Designing a minibinder against a bacterial DUF4275 family protein

Target sequence: MRNEAVIHPGRVVRQFSEAEASQLADDWLAVFGKNRQGTNTKAYLWHVFSSGRYPSSAGAAAKRQYEQQAGMEFVVLSNDRKLAFVTDLLPGSSSLSDYYVFPPNLAWTMAFTHEDGWLGPYFARHPDFVKLDAENQFKVEKRRQAEAARRKGWA

Starting binder sequence: GIKILMEYFKEKLKPFKDQLSKLSEEDLEKAYKVVEKVEKKEKPKLKDLKEEAEKQGLADTQATRQALMAIYDQFMEEFGNKEKFEEFIKKNQ

Computed backbone of the complex, before any changes:
Amino acid sequence: MRNEAVIHPGRVVRQFSEAEASQLADDWLAVFGKNRQGTNTKAYLWHVFSSGRYPSSAGAAAKRQYEQQAGMEFVVLSNDRKLAFVTDLLPGSSSLSDYYVFPPNLAWTMAFTHEDGWLGPYFARHPDFVKLDAENQFKVEKRRQAEAARRKGWA
Amino acid sequence: GIKILMEYFKEKLKPFKDQLSKLSEEDLEKAYKVVEKVEKKEKPKLKDLKEEAEKQGLADTQATRQALMAIYDQFMEEFGNKEKFEEFIKKNQ
Repeated sequence: MRNEAVIHPGRVVRQFSEAEASQLADDWLAVFGKNRQGTNTKAYLWHVFSSGRYPSSAGAAAKRQYEQQAGMEFVVLSNDRKLAFVTDLLPGSSSLSDYYVFPPNLAWTMAFTHEDGWLGPYFARHPDFVKLDAENQFKVEKRRQAEAARRKGWA
Repeated sequence: GIKILMEYFKEKLKPFKDQLSKLSEEDLEKAYKVVEKVEKKEKPKLKDLKEEAEKQGLADTQATRQALMAIYDQFMEEFGNKEKFEEFIKKNQ
């Protein structure tokens, strides 16, 4: 049992093993860190954004894009790549210092940094964002329709 | 001086050409000076870049932040610590 909240809002619906967290970090880098030559991603994954190697929004613009994202599940990955879990709501805060939020299909990512206010937060889209985000929105719409049917007794 | 560092890192920073080209030559020289001074610190931190950039009169824009980060990451990769950096400067006088 956890004695304190790791994220807010939402709750942890799945905890990943350390090996799975490491794989999630590799998957993240395969998308956002493909061209990471010359960046210090060993220290912080978000250096691909702060150096401009991968296009991103920063600060208030990043927060505005992040807050608009729809989804059923969100992966949270710690910067040290040892902790990862899934939440049921889009997180607004965490006890983690540097962490990354993204849907399981990596349609987008938010990077929260210990330097937020100057370097960060960053919001970035997968090159195939339109398709991947449409898949996420479709899942949310199907759940909304199913919930509405249950309330009307159609289920 | 600073032009030696700029020439030394010219090839290493080619992947960041688009980011660096947004700065004037004067501002790019200031960005290198900022990183040089921070790299000479015993325990450099990213917030040191912000503080030193203000001292050098470098405007706090996304373009300057990206340039500082690109240059700083290259300095850290190349030298890693104060002793190696100072050795490089001495050797290339």

Every structure and binding outcome here comes from prediction, and none from measurement.

1. With the starting binder as the reference, what happens when L changes to E at position 46, in its helix 4? Result: Predicted binding is essentially unchanged. Like the leucine, the glutamate rests against target W46 and E115, but it also reaches L119 and hydrogen-bonds to H47. The backbone of binder K47 gains a bond to target E115. These additions may be offset by repulsion between the two glutamates and by lost packing at binder F16 and R65. The change is not kept.

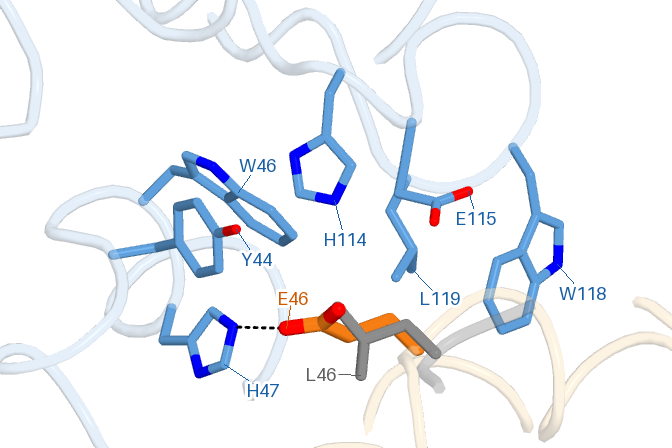
L to E at position 46, with the old side chain gray, the new one orange, and target residues including W46, H47 and E115 blue. In every panel, a dashed line is a polar contact in that particular model; a bond that most other predictions lack is treated as absent in the text.

2. What if L to E at position 46 is combined with E to N at position 77, in helix 5? Result: The pair brings a predicted gain and becomes the reference. Binder E77 had no steady partner, whereas N77 hydrogen-bonds to the backbone of target G38, against which binder Q74 now packs too. Binder E46 again bonds to target H47 and also lies against that ring and Y44. Comparison with design 1 points to N77 as the useful addition, at least alongside E46.

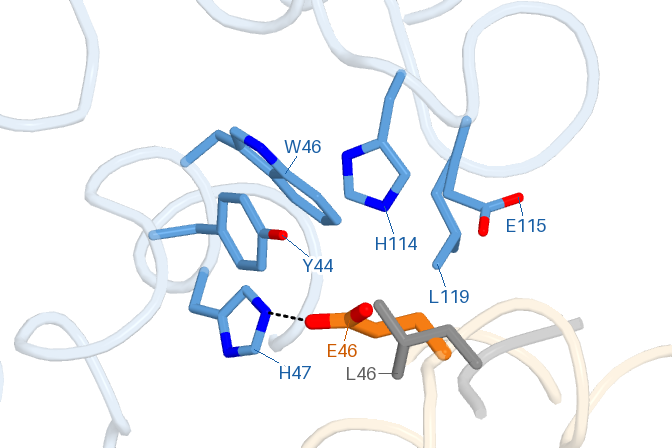
L to E at position 46, beside target Y44, W46, H47, E115 and L119.

3. How does reversing a charge, E to K at position 46, affect the design? Result: It is strongly disfavored by the calculation, and E46 stays. No reliable arrangement of the complex emerges, so there are no new contacts to inspect. Lysine might seem a natural partner for target E115, but it cannot accept a hydrogen bond from target H47 and may fit poorly among the nearby rings.

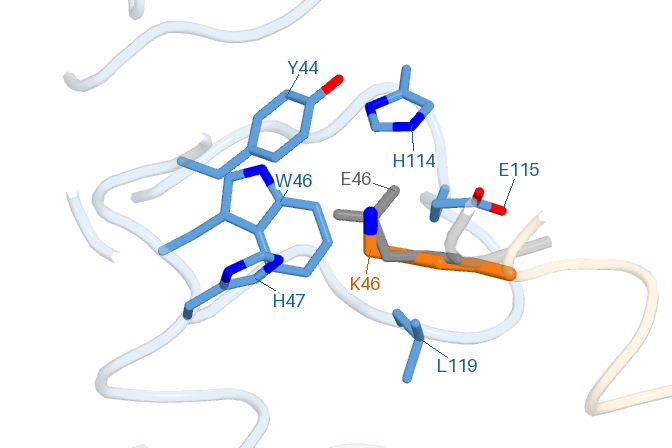
E to K at position 46, with target W46, H47, H114 and E115.

4. What follows from E to L at position 46 together with M to H at position 69, in helix 5? Result: A large predicted loss follows, and neither change is kept. The binder cannot be placed with confidence. In the reference, its M69 lies across target H47, S50, S51 and L119, a surface that a rigid, polar ring may not match. Since L and E performed alike in design 1, histidine is the likelier cause, though it is not tested alone.

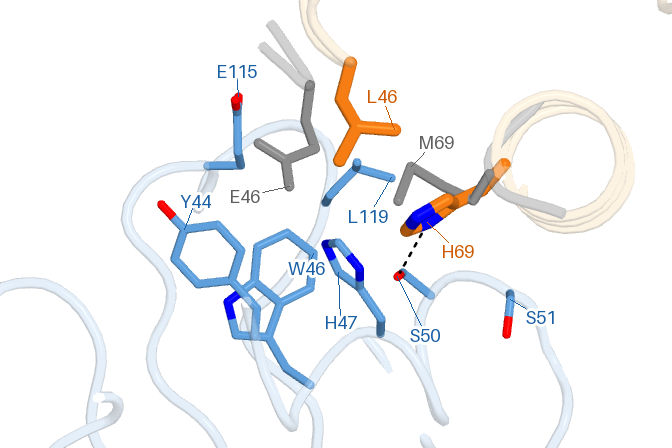
E to L at position 46 and M to H at position 69, near target W46, H47, S50, S51 and L119.

5. How does the binder fare with Q to I at position 19, in helix 2, and E to I at position 39, in helix 3? Result: Predicted binding is reduced, so the reference stands. Binder Q19 hydrogen-bonded to the backbone of target S51 and G52; isoleucine has no polar group and only grazes S51. The bond from binder N77 to target G38 also disappears. Position 39 makes no steady target contact in either form, although an indirect effect remains possible.

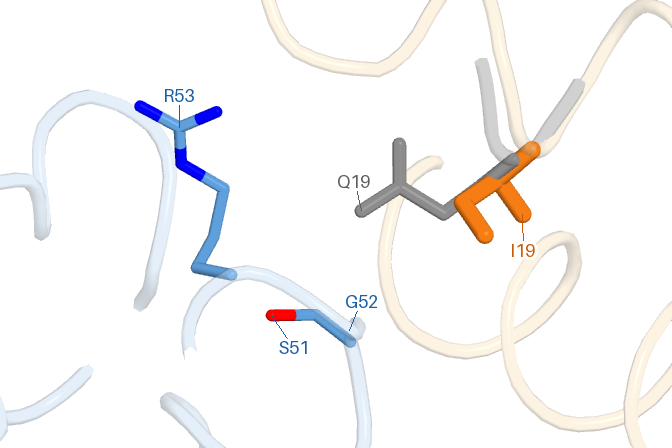
Q to I at position 19, beside target S51, G52 and R53.

6. What is the effect of D to P at position 73, in helix 5? Result: The change is predicted to be damaging and is dropped. The aspartate sat against target T39, N40 and H47, hydrogen-bonding to H47 and the N40 backbone. Proline merely brushes target G38 and may distort the helix. Binder E46 also loses its packing against target Y44, W46 and H47.

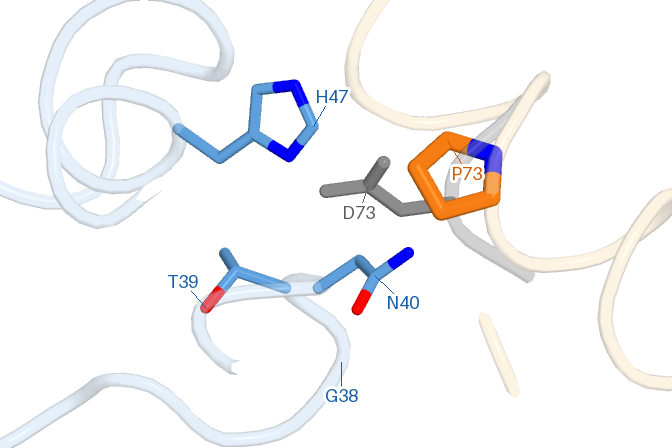
D to P at position 73, with target G38, T39, N40 and H47.

7. What if two side chains are shortened, E to D at position 46 and D to S at position 73? Result: Predicted binding is sharply reduced, and both changes are discarded. Binder D46 keeps the bond to target H47 and the contact with L119, but no longer reaches Y44 or W46. Binder S73 makes neither of the aspartate's hydrogen bonds. Both may be too short for their sites, but their effects cannot be separated here.

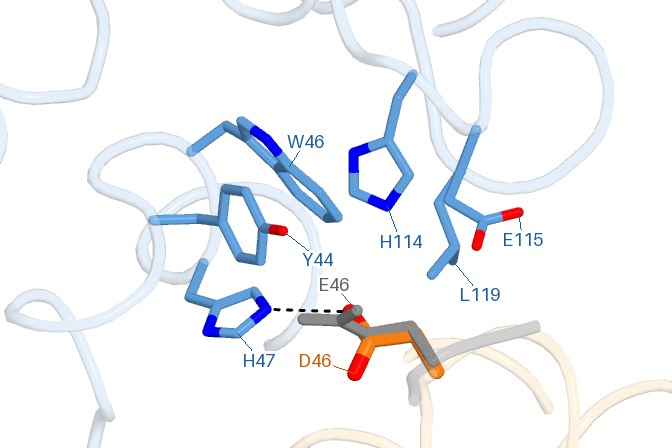
E to D at position 46, among target Y44, W46, H47 and L119.

8. What comes of F to I at position 16, in a loop, paired with M to H at position 69? Result: The calculation strongly disfavors this design, leaving the reference in place. It finds no trustworthy binding mode. Binder F16 covered target G38, T39, S51 and R53, which a smaller, branched side chain may fail to span. Both designs containing H69 fare very poorly, which casts suspicion on histidine without clearing I16.

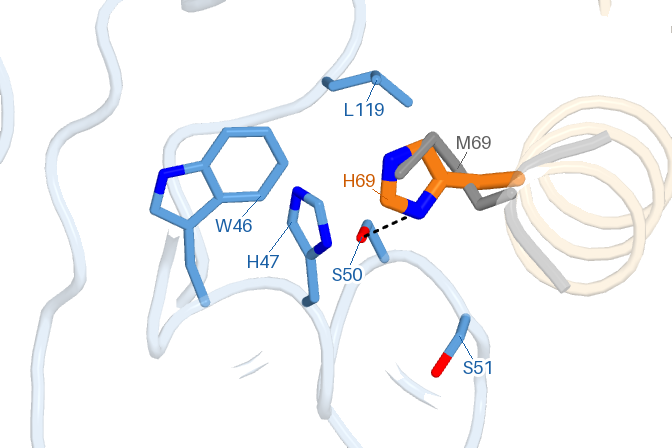
M to H at position 69, with target H47, S50, S51 and L119.

9. What does M to T at position 69 do on its own? Result: It is predicted to be highly deleterious, so M69 remains. Threonine still touches target S50 and S51 but falls short of H47 and L119, and binder E46 stops packing against target H47. The long, flexible, nonpolar methionine appears suited to bridging this patch.

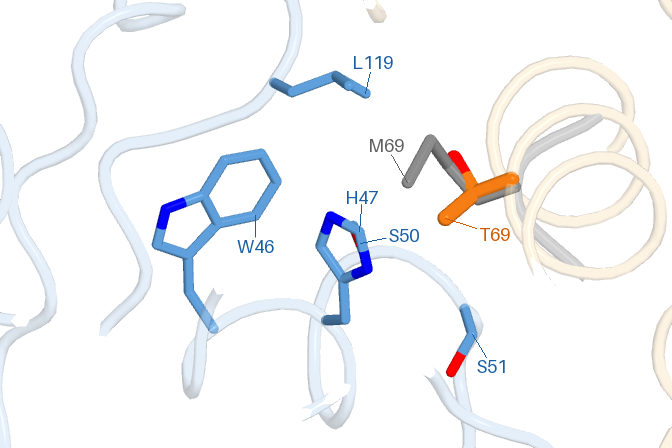
M to T at position 69, facing target H47, S50, S51 and L119.

10. How does replacing an acid with its amide, D to N at position 73, turn out? Result: There is a large predicted loss, and D73 is retained. Asparagine preserves the packing and a bond to target H47, but not the bond to the N40 backbone. Binder E46, R65 and Q74 lose contacts too. Aspartate's charge, or its paired acceptor oxygens, probably matters in a way that shape alone cannot supply.

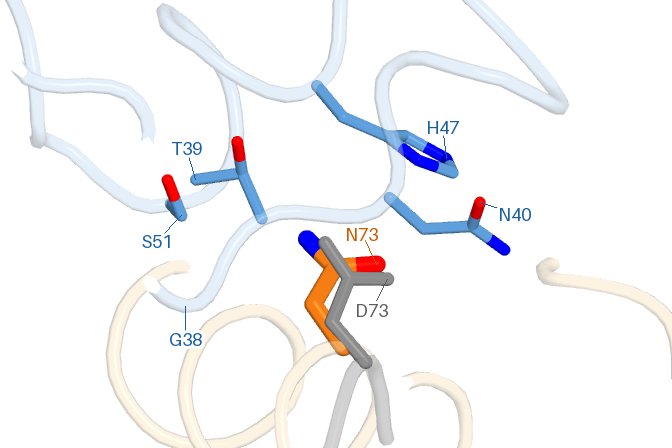
D to N at position 73, beside target T39, N40 and H47.

11. What happens with D to E at position 60, in a loop, and Q to R at position 74, in helix 5? Result: Together they are predicted to be severely damaging and are not carried forward. Binder D60 hydrogen-bonded to target W118, and binder Q74 to the backbone of target G38. The longer replacements only skim those partners, perhaps because their polar ends overshoot. Either change, or both, could be responsible.

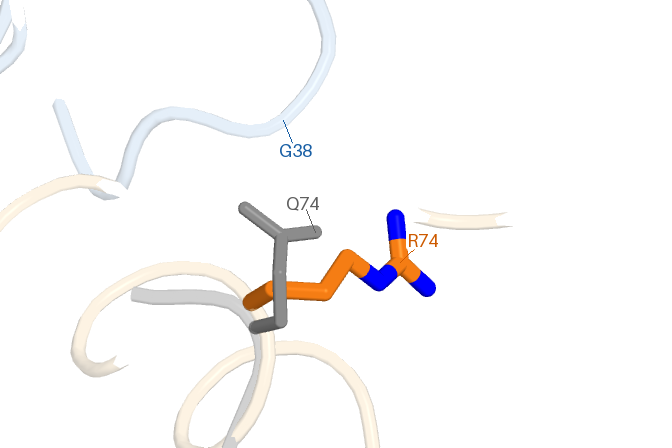
Q to R at position 74, next to target G38.

12. How is N to W at position 77 received? Result: It is disfavored by the calculation, and N77 stays. Tryptophan gives up the bond to the target G38 backbone and finds no lasting contact in exchange. Binder Q19 and Q74 lose bonds to the backbone of target S51 and G38, respectively, and binder R65 leaves target L119. A small amide seems to suit this spot better than a bulky ring.

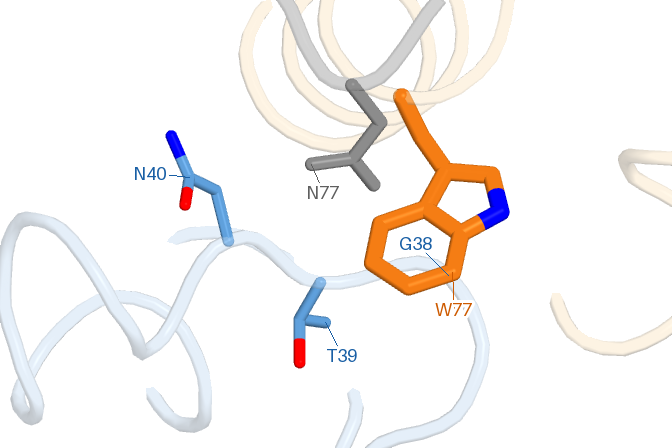
N to W at position 77, near target G38, T39 and N40.

13. What about A to T at position 70, in helix 5? Result: Predicted binding is greatly reduced, so alanine is kept. It made only glancing contact with target S51, while threonine hydrogen-bonds to that residue's backbone. However, binder F16 loses its packing against target T39 and S51, and binder Q66 also leaves that serine. The added bulk may wedge the surfaces apart, costing more than the bond returns.

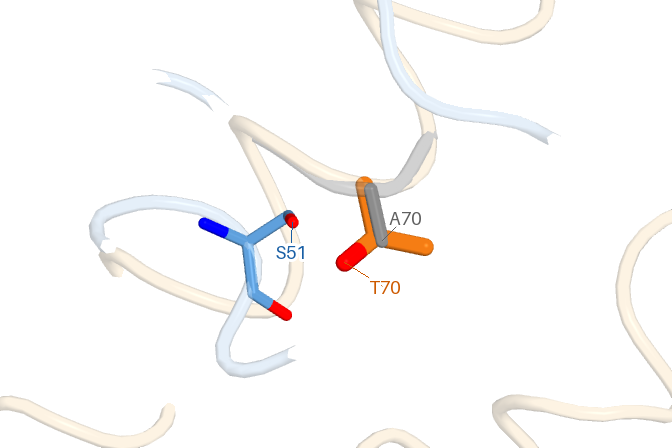
A to T at position 70, beside target S51.

14. What is the consequence of K to R at position 47, in helix 4? Result: The change is predicted to be beneficial, and this design becomes the reference. Lysine engaged target E115 only through its own backbone, whereas arginine lies against E115 and forms a salt bridge. Its broad, positive end group pairs well with a carboxylate, apparently outweighing a lost contact between binder L49 and target W118.

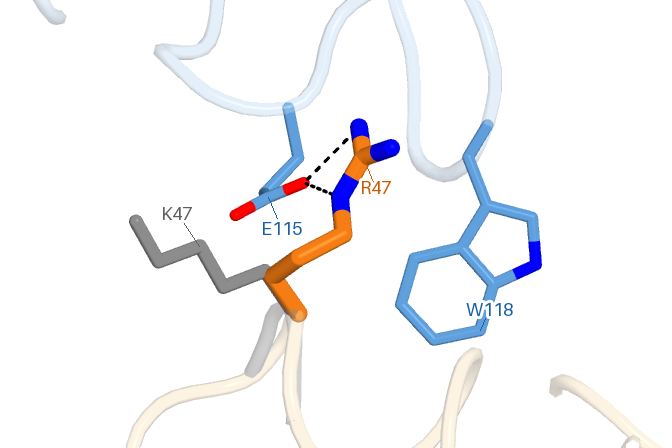
K to R at position 47, with target E115 and W118.

15. What does shortening an amide, Q to N at position 74, do? Result: Predicted binding is improved, and the change is kept. Asparagine retains the hydrogen bond to the target G38 backbone without glutamine's packing there, and binder Q19 loses its bond to target S51. The contacts do not explain the gain, though a shorter side chain may give up less freedom in making the same bond.

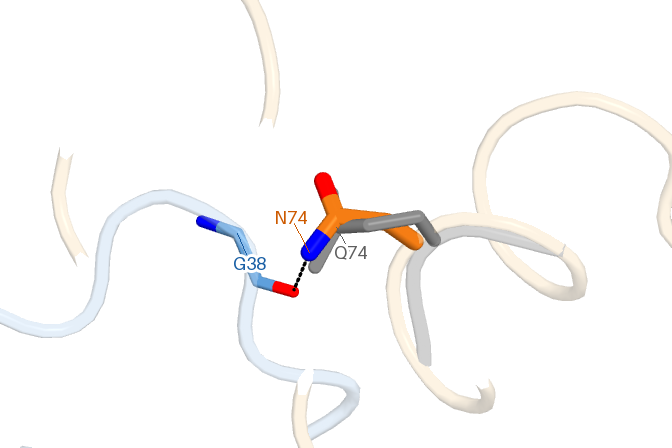
Q to N at position 74, next to target G38.

Design 15 is the best overall, carrying L to E at position 46, K to R at position 47, Q to N at position 74 and E to N at position 77. Its predicted binding is much improved over the start, and its interface is modelled with confidence.

Final binder sequence: GIKILMEYFKEKLKPFKDQLSKLSEEDLEKAYKVVEKVEKKEKPKERDLKEEAEKQGLADTQATRQALMAIYDNFMNEFGNKEKFEEFIKKNQ

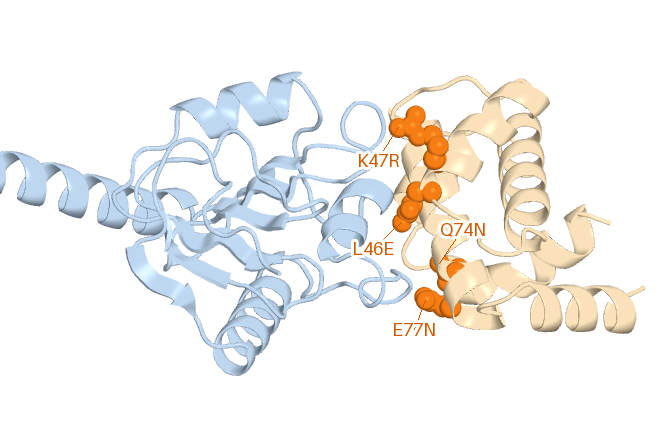
The whole final complex, with the target pale blue, the binder pale orange and the side chains that differ from the start as orange spheres.

Against this target, the predictions favor a binder that surrounds target H47 with a long, nonpolar M69, an acidic D73 and an E46 that reaches the neighboring aromatic rings, although E46 alone does no better than leucine. They favor short amides at binder positions 74 and 77 for the target G38 backbone, arginine at 47 for target E115, and a small alanine at 70. Binder F16, Q19 and D60 also seem worth keeping, though each was changed only as part of a pair.

The predictions disfavor lysine at binder position 46, threonine at 69 or 70, loss of the carboxylate at 73, and a bulky ring at 77. They also caution against adding a hydrogen bond at the expense of the packing around it.